Engineer: The target is human Mucin-6 (MUC6): GHCSLEGGSFVTTFDARPYRFHGTCTYILLQSPQLPEDGALMAVYDKSGVSHSETSLVAVVYLSRQDKIVISQDEVVTNNGEAKWLPYKTRNITVFRQTSTHLQMATSFGLELVVQLRPIFQAYVTVGPQFRGQTRGLCGNFNGDTTDDFTTSMGIAEGTASLFVDSWRAGNCPAALERETDPCS

The starting minibinder is: GSEELFERAKELIDRAIEAARRGDFEEAKRLLDEAFKLIEEAARRGLDEELIEALRWAAKLVREGIEAGNPKLIRVAKWLLMVVYWEVKRR

Folding the sequences together gives this model.
Amino acid sequence: GHCSLEGGSFVTTFDARPYRFHGTCTYILLQSPQLPEDGALMAVYDKSGVSHSETSLVAVVYLSRQDKIVISQDEVVTNNGEAKWLPYKTRNITVFRQTSTHLQMATSFGLELVVQLRPIFQAYVTVGPQFRGQTRGLCGNFNGDTTDDFTTSMGIAEGTASLFVDSWRAGNCPAALERETDPCS
Amino acid sequence: GSEELFERAKELIDRAIEAARRGDFEEAKRLLDEAFKLIEEAARRGLDEELIEALRWAAKLVREGIEAGNPKLIRVAKWLLMVVYWEVKRR
Repeated sequence: GHCSLEGGSFVTTFDARPYRFHGTCTYILLQSPQLPEDGALMAVYDKSGVSHSETSLVAVVYLSRQDKIVISQDEVVTNNGEAKWLPYKTRNITVFRQTSTHLQMATSFGLELVVQLRPIFQAYVTVGPQFRGQTRGLCGNFNGDTTDDFTTSMGIAEGTASLFVDSWRAGNCPAALERETDPCS
Repeated sequence: GSEELFERAKELIDRAIEAARRGDFEEAKRLLDEAFKLIEEAARRGLDEELIEALRWAAKLVREGIEAGNPKLIRVAKWLLMVVYWEVKRR
């Protein structure tokens, strides 16, 4: 299964459903029982221009009980708060420079992340067949049916990307609707 | 009942990050020292080791960013603290 996060806050789910959203938060990209140690993949978005509709990916985070790996737009890779030189290896995870413009995080549990650093910070998530029907988050549920890919964290299928995306916020940040009505942001 | 200490420590780290982003490194260091004291008090009271480690991790990254003069580490710490908060709330 393939999920992509591309410029202009465009996302394509594991079931190939494209959408765009506008938000400045950390979002749950992928959760699954197939990820060890309660693992989750998350995406961080921030403003990329002067308007609130100009947001872009600034970091990707893999979080589990054992590892807290951050790959940032600034090309800094950390694990558990310490900056790491590449290639970087743990028991189950290897992070390395794939090319002059791409980093790769490979894992023993069927998750692969490729991060394009230039010209635009983008991310490409690949999961093995064992993840089929067992994913949640912005990358969808990987069940072969695009009609329910906008399933919220409460289990409700939505017809709009904005409600779906807001339900997957991680952390204490304003929902996109709240931000659009706040004159100071 | 150790949620209060966690929320206090998180707040101090947030404020330290903001002070560092403004260039007020003396205030940022003061806030981090205070945060580390709360984190260690929470550890002595038996707060969840995973939560303690996550708070130490975030505070350490901010301190390293300030000491090295590396704003990239301070920016990463901001994103990490948001992730740590979510992890605590999820569990």

Analyst: All structures and outcomes here are computed predictions, not measurements, and real binding may differ.

Engineer: What does phenylalanine in place of Trp86, in the binder's fourth helix, do?

Analyst: It ranks as poorly as the starting design, which remains the parent, the design each step builds on. The ring is smaller and lacks a hydrogen-bond donor, but neither version is placed reliably enough on MUC6 to compare contacts.

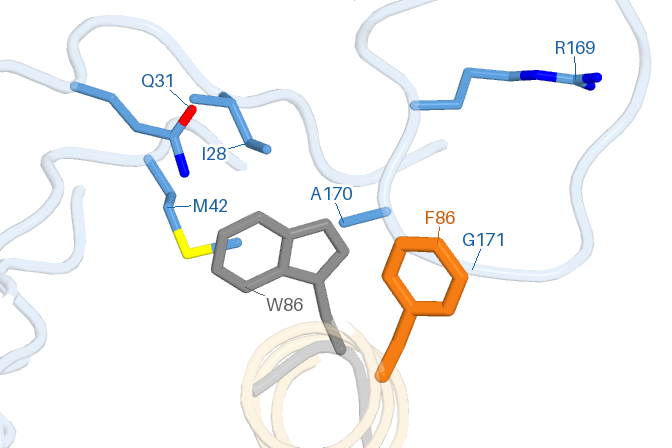
Phenylalanine (orange) in place of binder Trp86 (gray), with target residues including Ile28, Met42 and Ala170 in blue. Only one of the repeated predictions is pictured each time, with dashes for its possible hydrogen bonds; the text follows the consensus of the predictions, so the two can differ.

Engineer: And that mutation together with tyrosine in place of Trp57, in helix 3?

Analyst: The ranking is equally poor, so neither is kept. With both tryptophans exchanged for smaller aromatics, the binder still has no dependable position on the target.

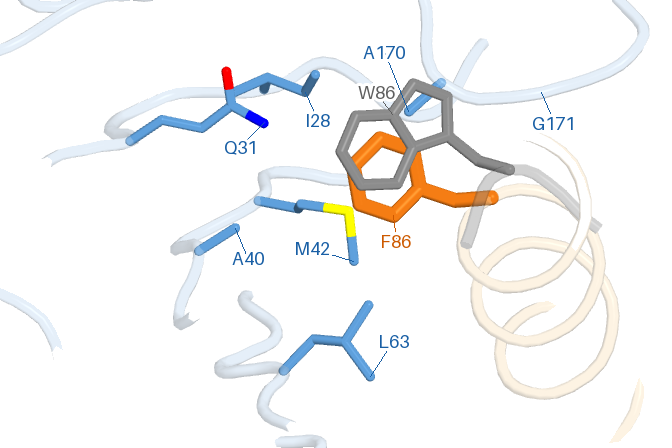
Phenylalanine in place of binder Trp86, with target Ile28, Met42 and Leu63.

Engineer: What about tyrosine in place of Trp57 with aspartate in place of Lys89, in helix 4?

Analyst: That scores level with the parent, which stays. The charge at position 89 flips from positive to negative, yet the docking remains uncertain.

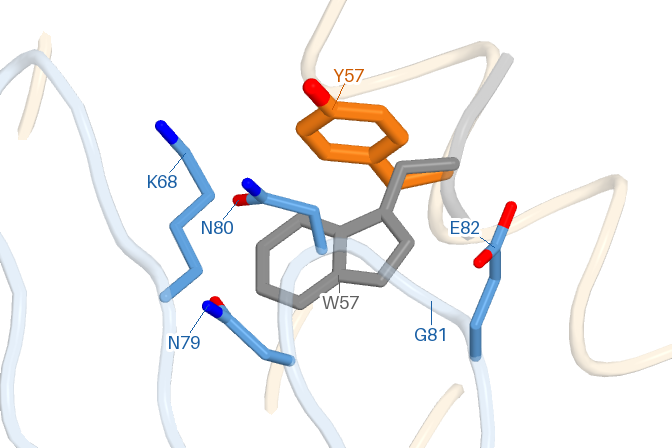
Tyrosine in place of binder Trp57, with target Lys68, Asn80 and Glu82.

Engineer: Suppose helix 4 takes arginine in place of Lys78, threonine in place of Met82 and aspartate in place of Lys89.

Analyst: It ranks just as poorly, and the parent is unchanged. A different positive group, a small polar side chain and a charge reversal together yield no interface clear enough to interpret.

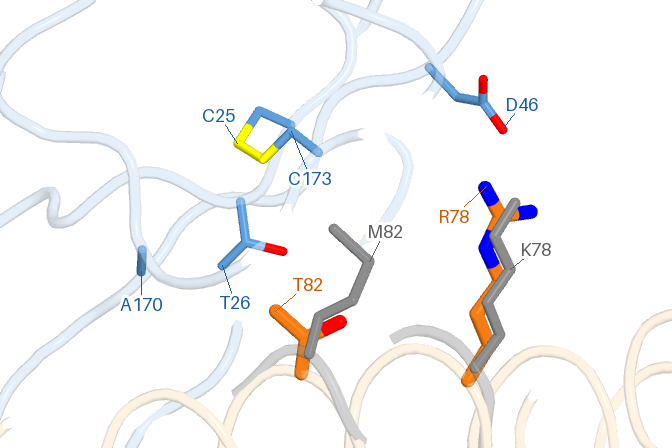
Threonine in place of binder Met82 and arginine in place of Lys78, with target Thr26, Asp46 and Ala170.

Engineer: How about tyrosine in place of Trp57, valine in place of Ala77 and aspartate in place of Lys89?

Analyst: Predicted binding is far stronger, and this becomes the parent. The binder now has a defined position, with its Tyr57 hydrogen-bonded to target Asn80, a natural pairing for a hydroxyl and an amide. Its Val77 and Asp89 make no consistent target contact.

The third step had the other two mutations without valine, so Val77 makes the difference in this background. Contacts don't explain why. Perhaps the larger hydrophobic side chain helps seat helix 4 within the binder. Whether it needs the other two mutations is unknown.

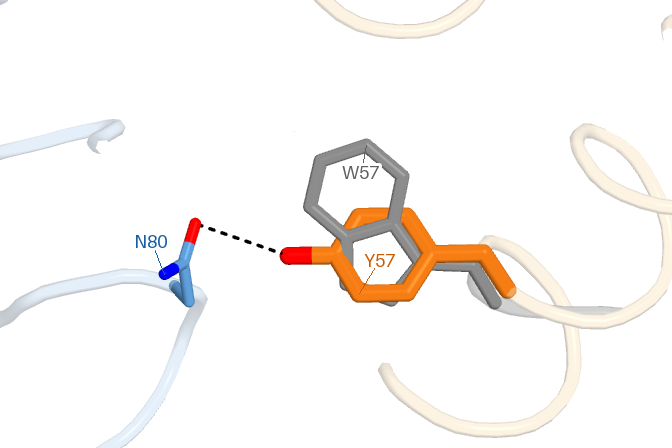
Tyrosine in place of binder Trp57, with target Asn80 and the old binder overlaid on the new pose.

Engineer: What happens with alanine in place of Val77 and glutamine in place of Met82?

Analyst: The design scores far below the parent and is dropped. Binder Met82 only grazes target Cys25, Thr26, Ala170 and Cys173, whereas glutamine hydrogen-bonds to Thr26 and rests against Gly171. Position 77 has no lasting target contact either way.

However, the binder shifts. Its Tyr57 still lies against target Asn80 but loses the hydrogen bond, while its Val76 and Trp79 lose contact with target Thr78 and Ser72, respectively. Losing valine is a plausible cause, though glutamine could share the blame. A new hydrogen bond doesn't guarantee a better interface.

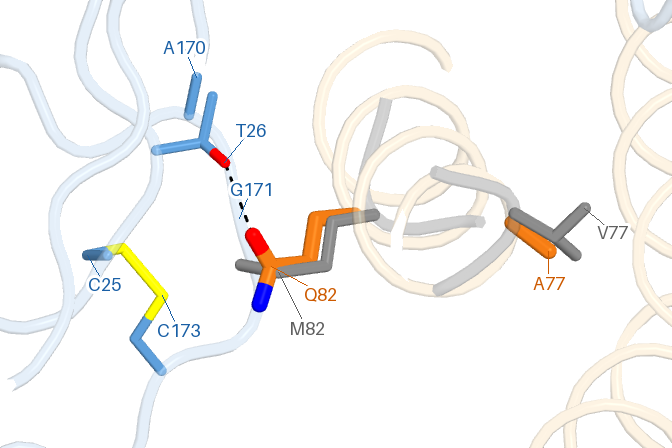
Glutamine in place of binder Met82 and alanine in place of Val77, with target Thr26, Ala170 and Gly171.

Engineer: And tryptophan in place of Tyr57, alanine in place of Val77 and tryptophan in place of Tyr85, in helix 4?

Analyst: Together they are predicted to diminish binding greatly, so the parent stays. The binder no longer docks reliably, and the hydroxyl of its Tyr57, the partner of target Asn80, is gone. Binder Tyr85 has no regular target contact to lose. This again fits a role for Val77 without isolating it.

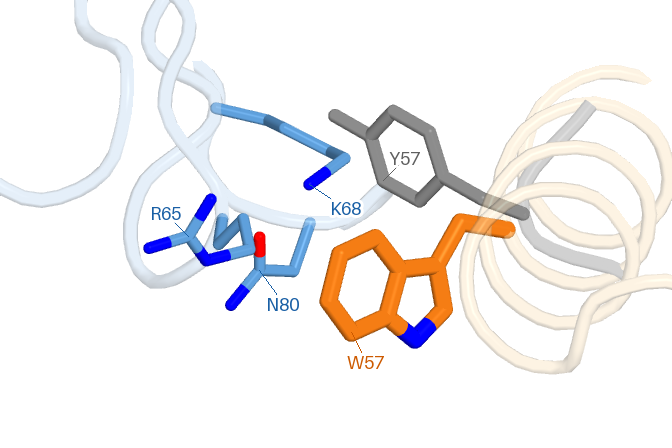
Tryptophan in place of binder Tyr57, with target Arg65, Lys68 and Asn80 and the old binder overlaid on the new pose.

Engineer: What about alanine in place of Gly65, in helix 3, with valine in place of Met82?

Analyst: That ranks better, and both mutations carry forward. Position 65 doesn't consistently meet the target before or after. Binder Val82 brushes target Thr26 and Ala170, giving up methionine's faint contacts with the cysteines. Alanine generally stabilizes a helix relative to glycine, and compact valine may suit the interface edge, but either mutation could account for the gain.

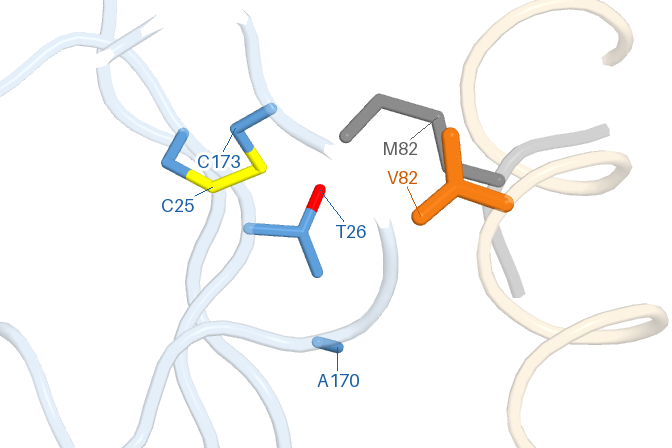
Valine in place of binder Met82, with target Cys25, Thr26, Ala170 and Cys173.

Engineer: How do arginine in place of Lys72 and valine in place of Trp86 fare, both in helix 4?

Analyst: Predicted binding is far weaker, and neither is kept. Binder Lys72 lies against target Asp74 and Val76, while arginine only skims target Val76 and Ala83. Binder Trp86 covers a hydrophobic target patch of Ile28, Met42, Leu63 and Ala170. Valine keeps Met42 and Leu63 and adds Thr26, but loses the other two.

The binder also moves, gaining a hydrogen bond from its Lys10 to target Asn172 and losing the one from its Tyr57 to target Asn80. Valine may be too small for the patch, although the arginine could contribute too.

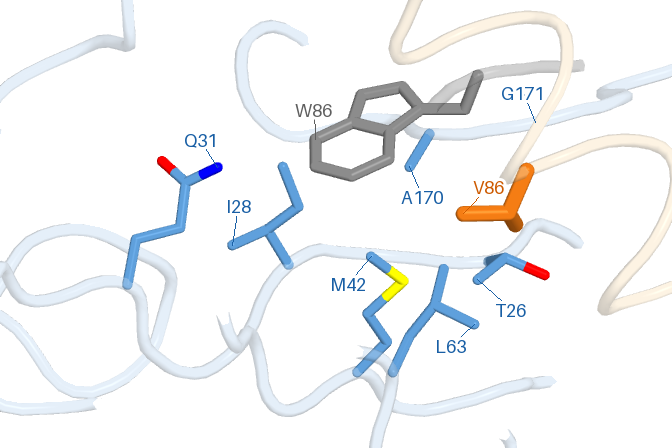
Valine in place of binder Trp86, with target Thr26, Ile28, Met42, Leu63 and Ala170.

Engineer: What of glutamate in place of Lys37, in helix 2, with arginine in place of Lys78?

Analyst: The pair scores about the same as the parent and isn't adopted. Neither lysine engages the target steadily, nor does the glutamate. Binder Arg78 reaches target Pro174 and hydrogen-bonds to its backbone, and binder Trp86 gains contact with target Gln31, among other additions. These bring no evident benefit.

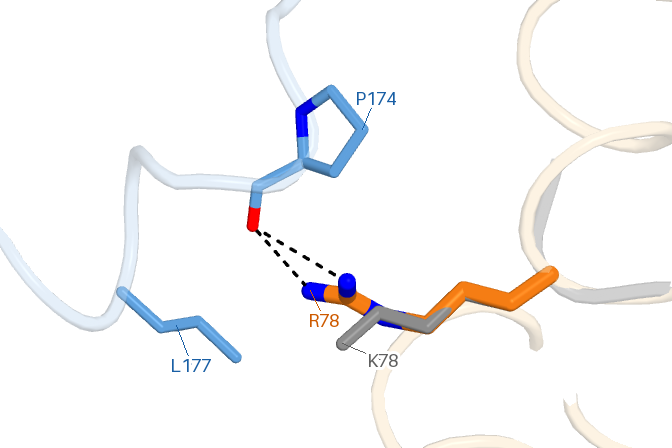
Arginine in place of binder Lys78, with target Pro174 and Leu177.

Engineer: And glutamate in place of Lys37 alone?

Analyst: Predicted binding is essentially unchanged, so the parent stays. Position 37 lies away from the target. Elsewhere, binder Val83 meets target Val61 and binder Glu87 meets target Leu63, while binder Arg91 approaches the similarly charged target Arg65.

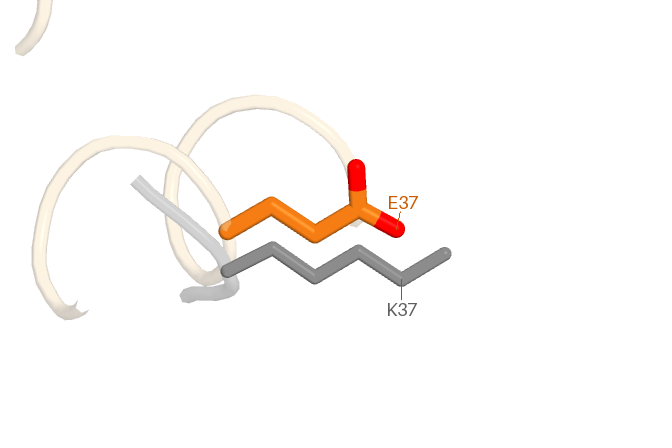
Glutamate in place of binder Lys37, with no target residue near enough to draw.

Engineer: What does alanine in place of Lys78 do?

Analyst: It is predicted to boost binding slightly, and this becomes the parent. Neither side chain holds a target contact, so contacts don't explain the gain. Replacing a long, charged side chain with a small, helix-favoring one may help a little.

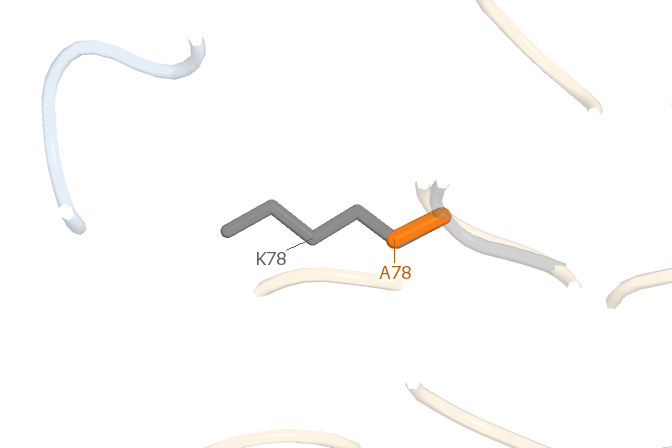
Alanine in place of binder Lys78, with no target residue near enough to draw.

Engineer: On this parent, what does glutamate in place of Lys37 do?

Analyst: It ranks about level and is left out. Position 37 remains clear of the target with either charge, and binder Arg91 again comes near target Arg65 without an apparent cost.

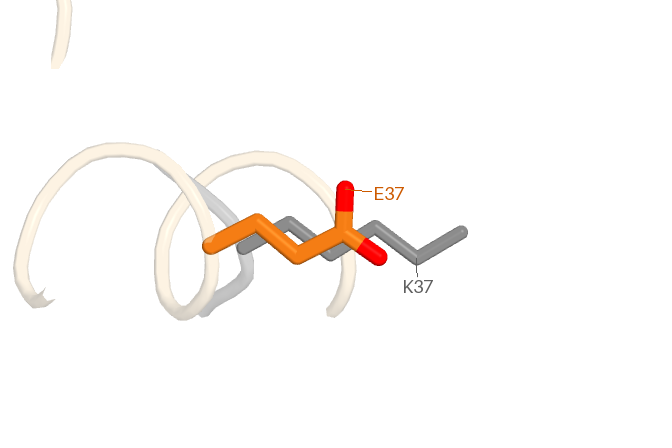
Glutamate in place of binder Lys37, with no target residue within drawing range.

Engineer: How about glutamate in place of Ala54, in helix 3, with arginine in place of Ala78 and tryptophan in place of Tyr85?

Analyst: This step scores roughly even with the parent, which is retained. Positions 54 and 85 have no persistent target contact in either form. Binder Arg78 just grazes target Pro174, and binder Tyr57 adds packing against target Asn80. The larger side chains seem to find little to grip.

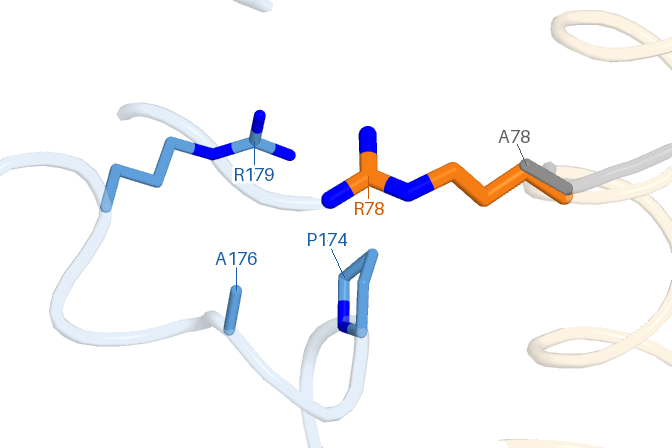
Arginine in place of binder Ala78, with target Pro174, Ala176 and Arg179.

Engineer: Which design ranks best overall?

Analyst: The one carrying Tyr57, Ala65, Val77, Ala78, Val82 and Asp89, which scores far above the start and has a confidently predicted interface: GSEELFERAKELIDRAIEAARRGDFEEAKRLLDEAFKLIEEAARRGLDEELIEALRYAAKLVREAIEAGNPKLIRVVAWLLVVVYWEVDRR

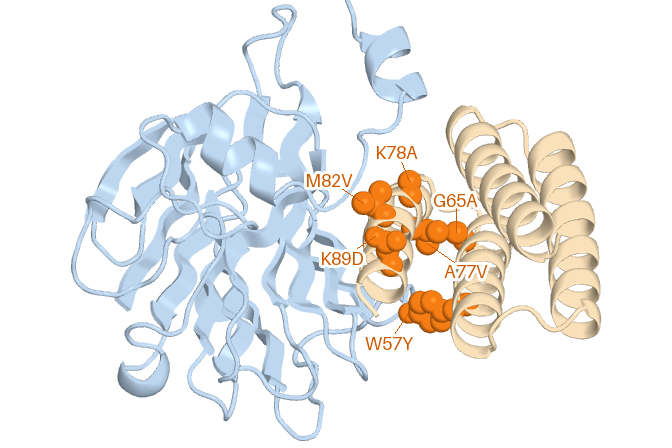
The final complex, with MUC6 pale blue, the binder pale orange and side chains that differ from the start as orange spheres.

Engineer: What does this target want from a binder?

Analyst: The predictions favor a hydrophobic face of helix 4 laid across the target's strands. Binder Trp79 covers target Val44, Val58, Ala59 and Ser72, and binder Trp86 covers target Ile28, Met42, Leu63 and Ala170. The binder's aliphatic Val76, Leu80, Val83 and Val84 fill in around these large rings.

Polar contacts border that face. Binder Arg75 and Glu87 form salt bridges with target Asp74 and Lys68, respectively, and binder Lys72 rests against target Asp74 and Val76. Binder Tyr57 hydrogen-bonds to target Asn80, and binder Arg90 to the backbone of target Asp38. Most of these roles rest on the modelled structure alone.

Off that face, the predictions favor valine at binder position 77 most clearly, Ala65 and Val82 as a pair, and Ala78 slightly. They disfavor the combinations that return position 77 to alanine, or that put valine at 86 with arginine at 72. Reversing the charge at 37 or reaching for peripheral contacts with arginine at 78 brings no predicted gain.